Q: What is the target?

A: FliJ, a flagellar protein from Gammaproteobacteria. The sequence may cover just one domain.

Q: The target sequence is: MSPFITDIFAAQQACLDAMRSGDVERTHTAWQRYDERIRRMPLADLLPADLRRVLVGHRALEEAASAARDKLAEQRQTMTRQQDADRAYRSSQAGTVQR

The starting binder, a 94-residue minibinder, is: MSRRRRSLDEAKDRFEKKLSRWFKKWVRRIEAAIEARRRRRDDDDDDVAEVRELAIELIKSRVRLVRPMFKLFVLFSGDEDSVELLRAAIKALD

Where do they meet?

A: The binder's second helix lies along the target's helices, while its first reaches the target loop around L43 to L46. All structures and outcomes here are computed, and none has been confirmed by experiment.

Q: Each round mutates the best design so far, initially the starting binder. What does F73V do?

A: F73, in helix 2, rests against target V24, T27 and H28. With valine, predicted affinity is lower. It only grazes V24, probably being too short to cover this patch.

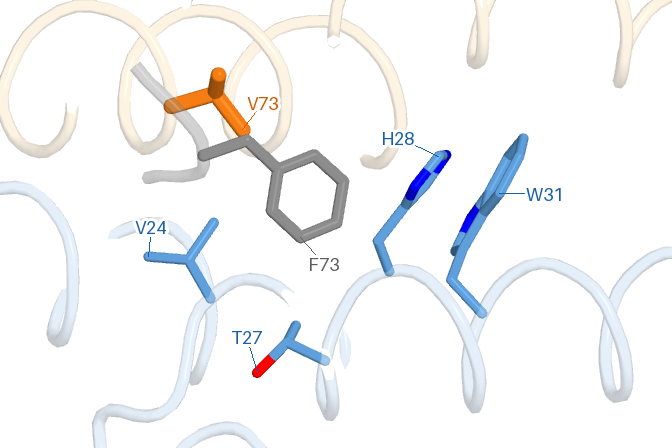
F73V beside target V24, T27, H28 and W31, with the old side chain gray, the new one orange and target residues blue. The close-ups each come from a single predicted structure, whose polar contacts are dashed; some don't hold up in repeat predictions, and the text doesn't count them.

Q: What about D47Q?

A: D47, in helix 2, leans on target P48. Predicted affinity is essentially unchanged, so D47 stays. Glutamine only brushes P48, suggesting that neither this contact nor the charge matters much.

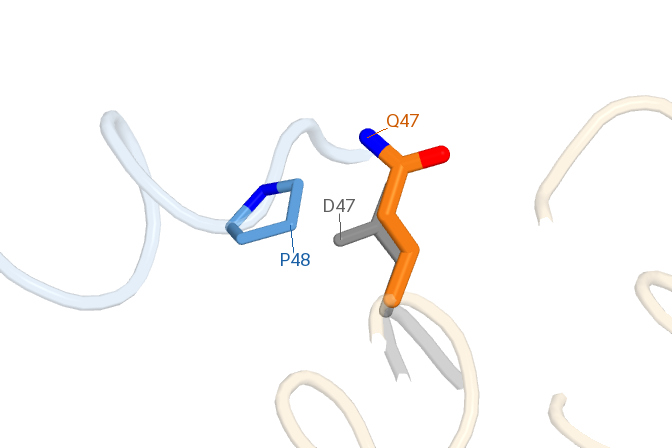
D47Q beside target P48.

Q: And P68L?

A: P68, in helix 2, touches target A65 and R69. The mutation is expected to enhance affinity and is carried forward. Leucine keeps both contacts and adds target E62 and S66. It likely helps by covering more surface and restoring the helical backbone hydrogen bond that proline cannot donate.

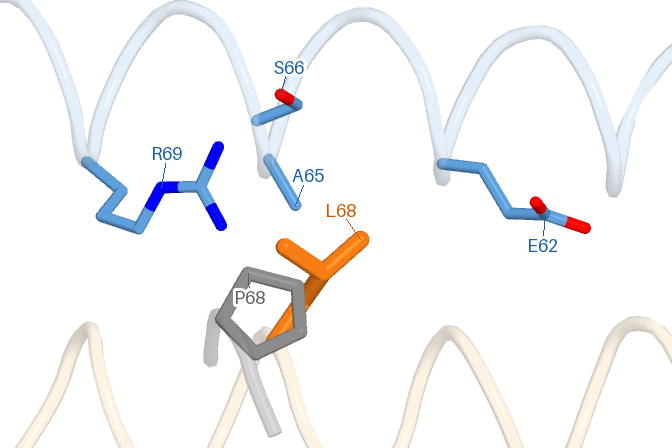
P68L with target E62, A65, S66 and R69.

Q: How does R37W fare?

A: R37, in helix 1, hydrogen-bonds to the backbone of target L43, A44 and L46, and touches A44 and D45. The modelled interaction gets much weaker. Tryptophan reaches target P48 but keeps only the bond to L46. Its ring apparently cannot replace arginine's spread of hydrogen-bond donors.

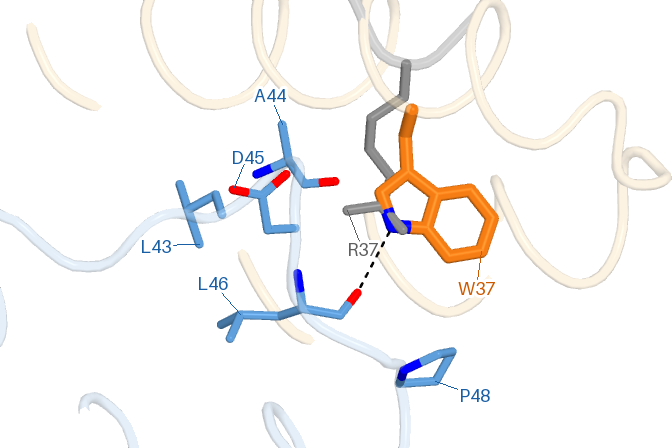
R37W with target L43, A44, D45, L46 and P48.

Q: What happens with M69L?

A: M69, in helix 2, contacts target M19 and W31. The variant performs about equally in silico, and methionine is retained. Leucine loses M19 but holds W31, which may be the more useful hydrophobic partner.

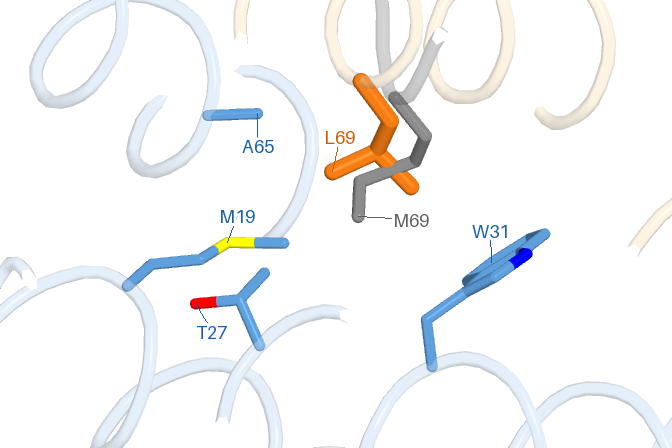
M69L among target M19, T27, W31 and A65.

Q: And R29E?

A: R29, in helix 1, now only skims target R39. The variant is predicted to bind worse. Glutamate finds no lasting partner, despite that nearby positive charge. So faint a lost contact does not readily explain the decline.

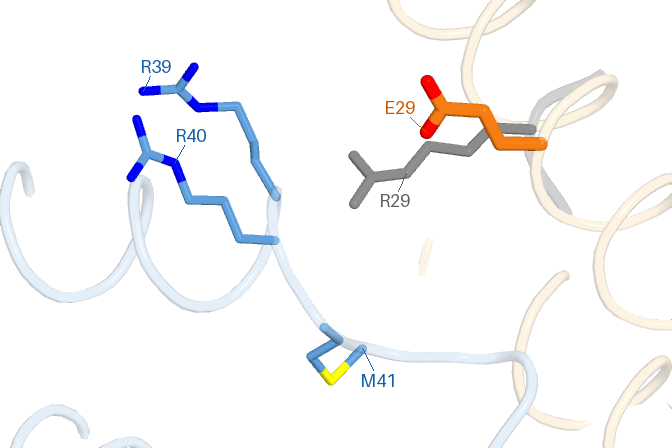
R29E near target R39, R40 and M41.

Q: What does I30W change?

A: I30, in helix 1, lightly touches target L43. The mutation is expected to reduce affinity. Tryptophan contacts target M41 and L43, but binder A33 loses L43 and binder R37 loses target D45. The bulk may disturb how the loop sits.

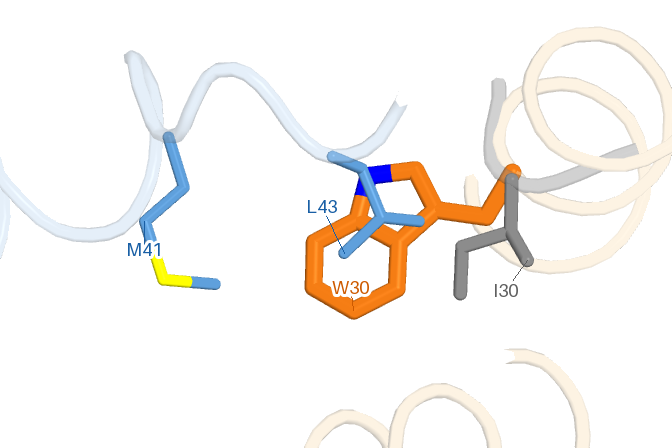
I30W beside target M41 and L43.

Q: What about R37A?

A: This removes the arginine side chain that bonds to the target loop's backbone. Predicted affinity is far lower. Alanine makes no persistent contact, and binder A33 and R40 lose loop contacts too, suggesting that R37 anchors its neighbors.

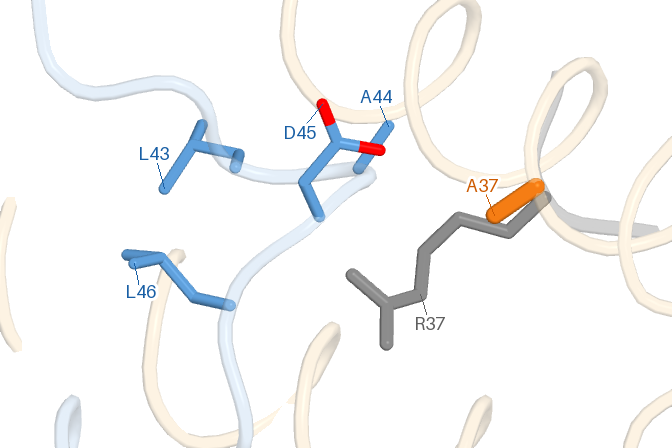
R37A with target L43, A44, D45 and L46.

Q: How do L58A and F73L do together?

A: In helix 2, L58 lies against target M41, L55 and H58, and F73 against target V24, T27 and H28. The pair underperforms in silico. Alanine retains only L55, while leucine just grazes V24 and H28. Both lose hydrophobic coverage, so either could be responsible.

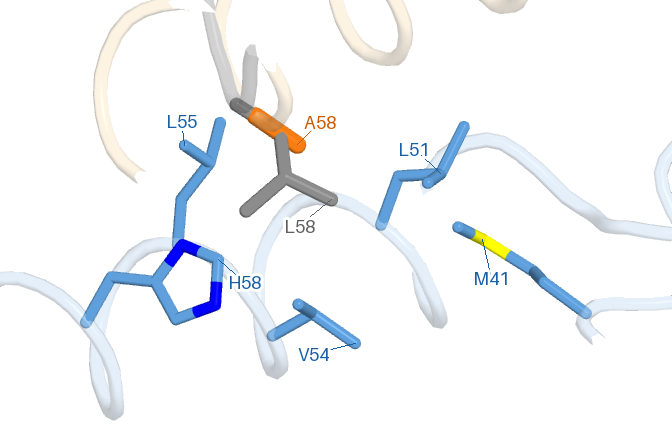
L58A among target M41, L51, V54, L55 and H58.

Q: And R29G with R37K?

A: R29 skims target R39, while R37 bonds to the backbone of target L43, A44 and L46. The modelled interaction gets weaker. Glycine has no stable contact, and lysine keeps the bonds to A44 and L46 but misses L43. That missing bond or glycine's poor helix propensity could account for it.

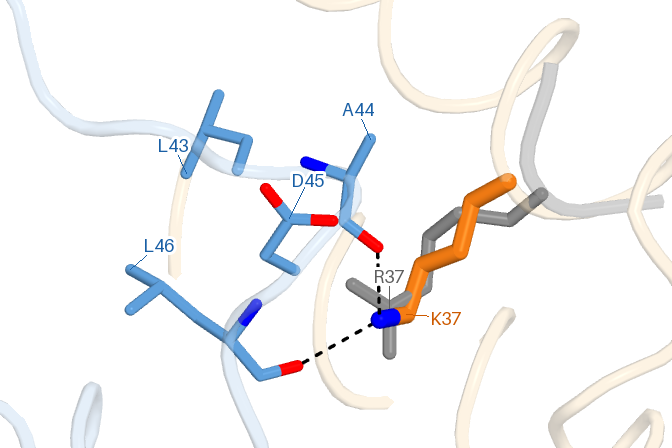
R37K with target L43, A44, D45 and L46.

Q: What does I30K do?

A: It replaces the isoleucine that brushes target L43. This design is predicted to bind much worse. Lysine touches L43 and hydrogen-bonds to the backbone of target R39, yet binder R37 loses target D45, as with tryptophan. Longer side chains may crowd this spot, and a partly buried charge could add to the cost.

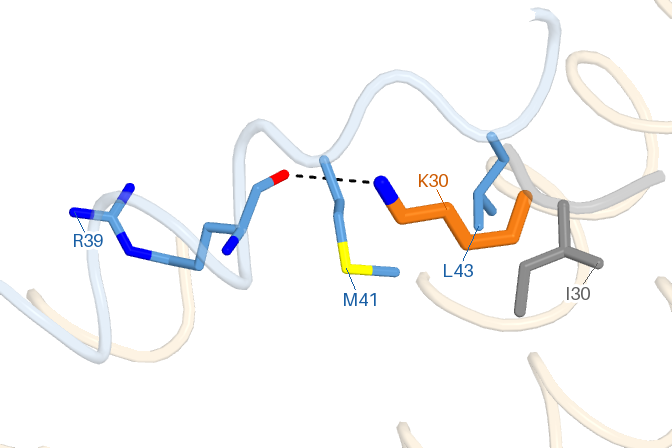
I30K with target R39, M41 and L43.

Q: What about R37L plus E50K?

A: R37 holds the target loop, while E50, in helix 2, touches target P48 and forms a salt bridge with target R52. Predicted affinity is sharply lower. Leucine touches A44 without any backbone bonds, and lysine keeps P48 but loses the bridge. Either loss could contribute.

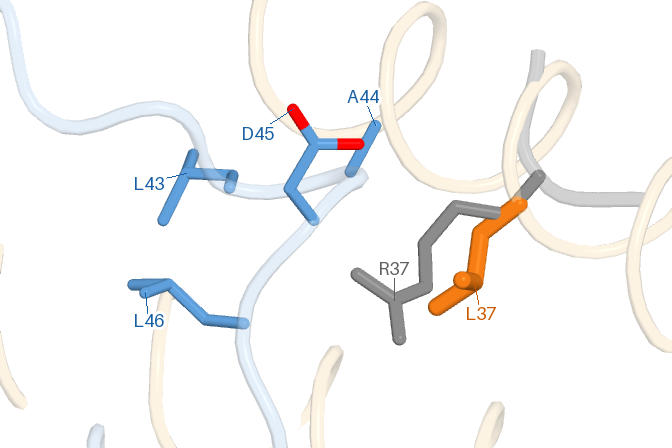
R37L, from the paired mutation, with target L43, A44, D45 and L46.

Q: And R37L alone?

A: R37's backbone bonds are again at stake, with E50 in place. The variant underperforms in silico, though less severely than the pair. Leucine only grazes target A44, and its side chain cannot donate hydrogen bonds. The comparison suggests E50K carries its own cost, plausibly from putting a positive charge near target R52.

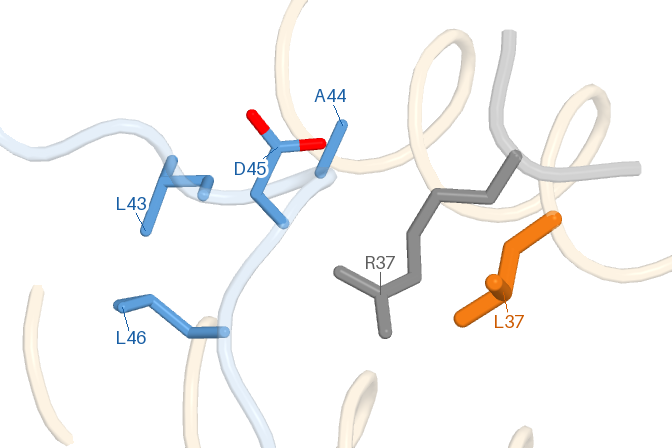
R37L with target L43, A44, D45 and L46.

Q: How does A92L fare?

A: A92, in helix 3, makes a backbone hydrogen bond with target R39. The modelled interaction stays about as strong, so the mutation is not adopted. Leucine gains target W31 and loses that bond, perhaps an even trade.

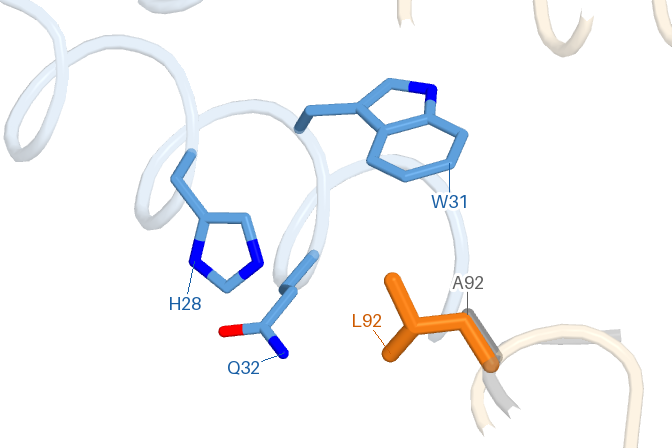
A92L near target H28, W31 and Q32.

Q: What happens with F76A?

A: F76, in helix 2, contacts target G22, V24, T27 and L72. The variant is predicted to bind better and becomes the best design so far. Alanine keeps only V24, but binder F73 trades target T27 for W31, and binder L58 gains target I38. Removing the ring may let the helix settle more favorably.

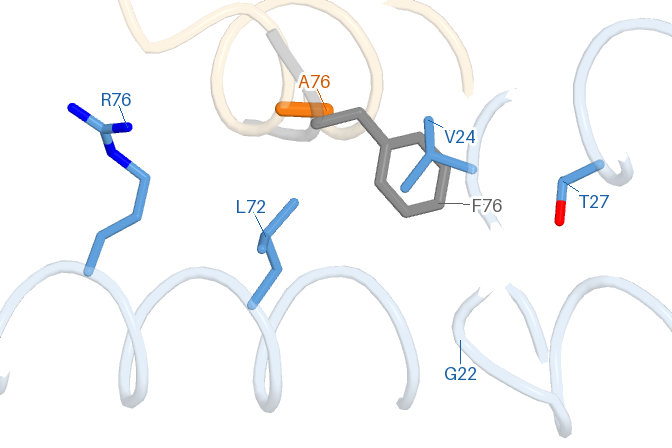
F76A among target G22, V24, T27, L72 and R76.

Q: And R40K with D94R?

A: Binder R40, in helix 1, bonds to the backbone of target A44 and forms a salt bridge with target D45. D94, at the binder's C-terminus, brushes target R39. The pair outperforms in silico, and both mutations are kept. K40 preserves only the bridge, R94 rests against R39, and binder D79 gains a salt bridge with target R76. The new contacts may help, but neither mutation can be credited alone.

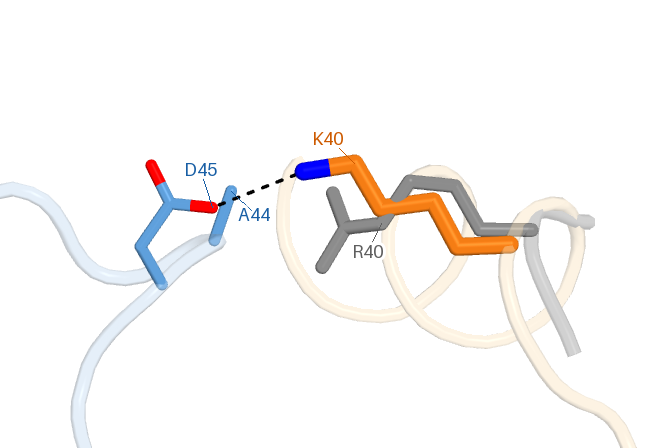
R40K beside target A44 and D45.

Q: What does R87L do?

A: R87, in helix 3, has no consistent contact with the target. Predicted affinity holds about level, and arginine stays. Leucine makes no contact either, as fits a position away from the interface.

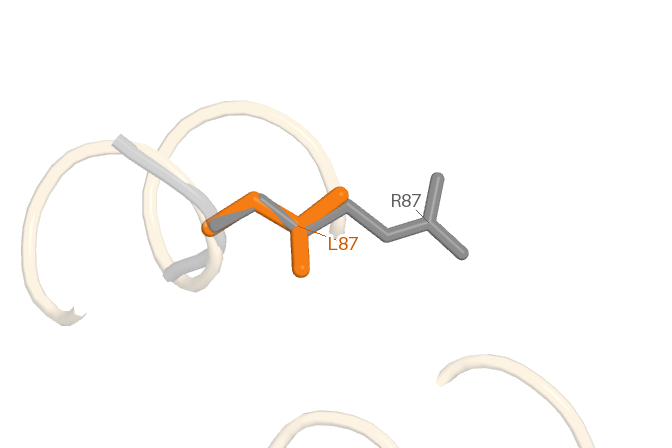
R87L, with no target residue close enough to be drawn.

Q: What about V66G?

A: V66, in helix 2, only skims target W31. The mutation is expected to reduce affinity greatly. Glycine skims W31 too, so that contact explains little. Binder L58 and R62 both lose target I38, and glycine may loosen the helix that carries most of the interface.

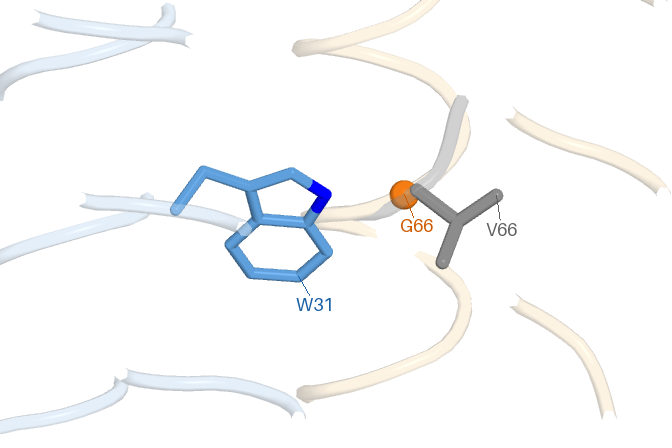
V66G beside target W31.

Q: And L68P with A76F?

A: L68 touches target E62, A65 and S66, and A76 touches target V24. With both starting residues restored, the modelled interaction gets far weaker. Proline keeps only A65, while phenylalanine regains target G22 and L72. This agrees with the separate rounds at these positions, though each one's share is unknown.

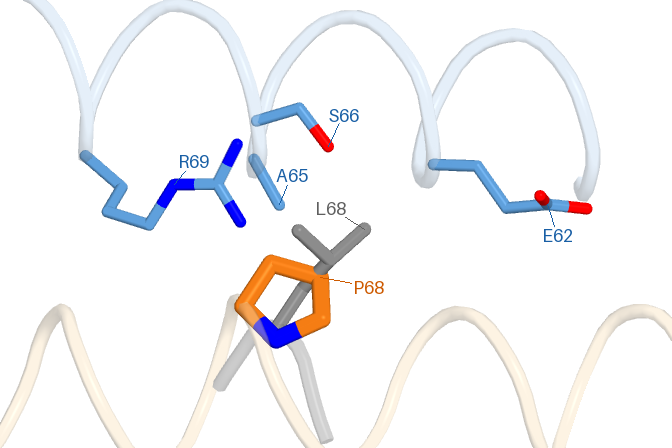
L68P with target E62, A65, S66 and R69.

Q: Which design is best overall?

A: The one carrying R40K, P68L, F76A and D94R. It is predicted to bind far better than the start, with a confidently modelled interface. Its sequence is: MSRRRRSLDEAKDRFEKKLSRWFKKWVRRIEAAIEARRRKRDDDDDDVAEVRELAIELIKSRVRLVRLMFKLFVLASGDEDSVELLRAAIKALR

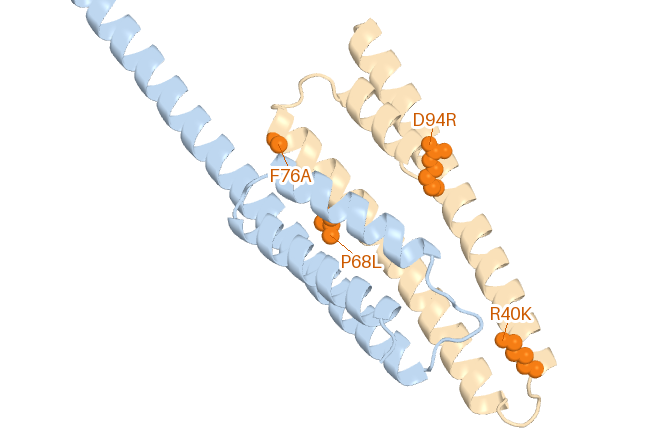
The final complex, with the target pale blue, the binder pale orange and side chains that differ from the start as orange spheres.

Q: What does this target want from a binder?

A: The predictions favor arginine at binder position 37, donating hydrogen bonds to the backbone of target L43, A44 and L46, and glutamate at 50, pairing with target R52. Along helix 2 they favor leucine at 68, phenylalanine at 73 and a small alanine at 76. Leucine at 58 also looks useful, though it is only mutated in a pair, and 69 accepts methionine or leucine against target W31.

The best design also has salt bridges from binder K40, E57, R62, R64 and D79 to target D45, R59, D35, E62 and R76, respectively, though their individual value is untested. Binder positions 47, 87 and 92 tolerate the substitutions tried.

The predictions argue against replacing binder R37, shrinking F73, or placing glutamate at 29, tryptophan or lysine at 30, glycine at 66 or proline at 68. They favor an intact second helix with side chains sized to fit, since extra contacts from one residue can come at its neighbors' expense.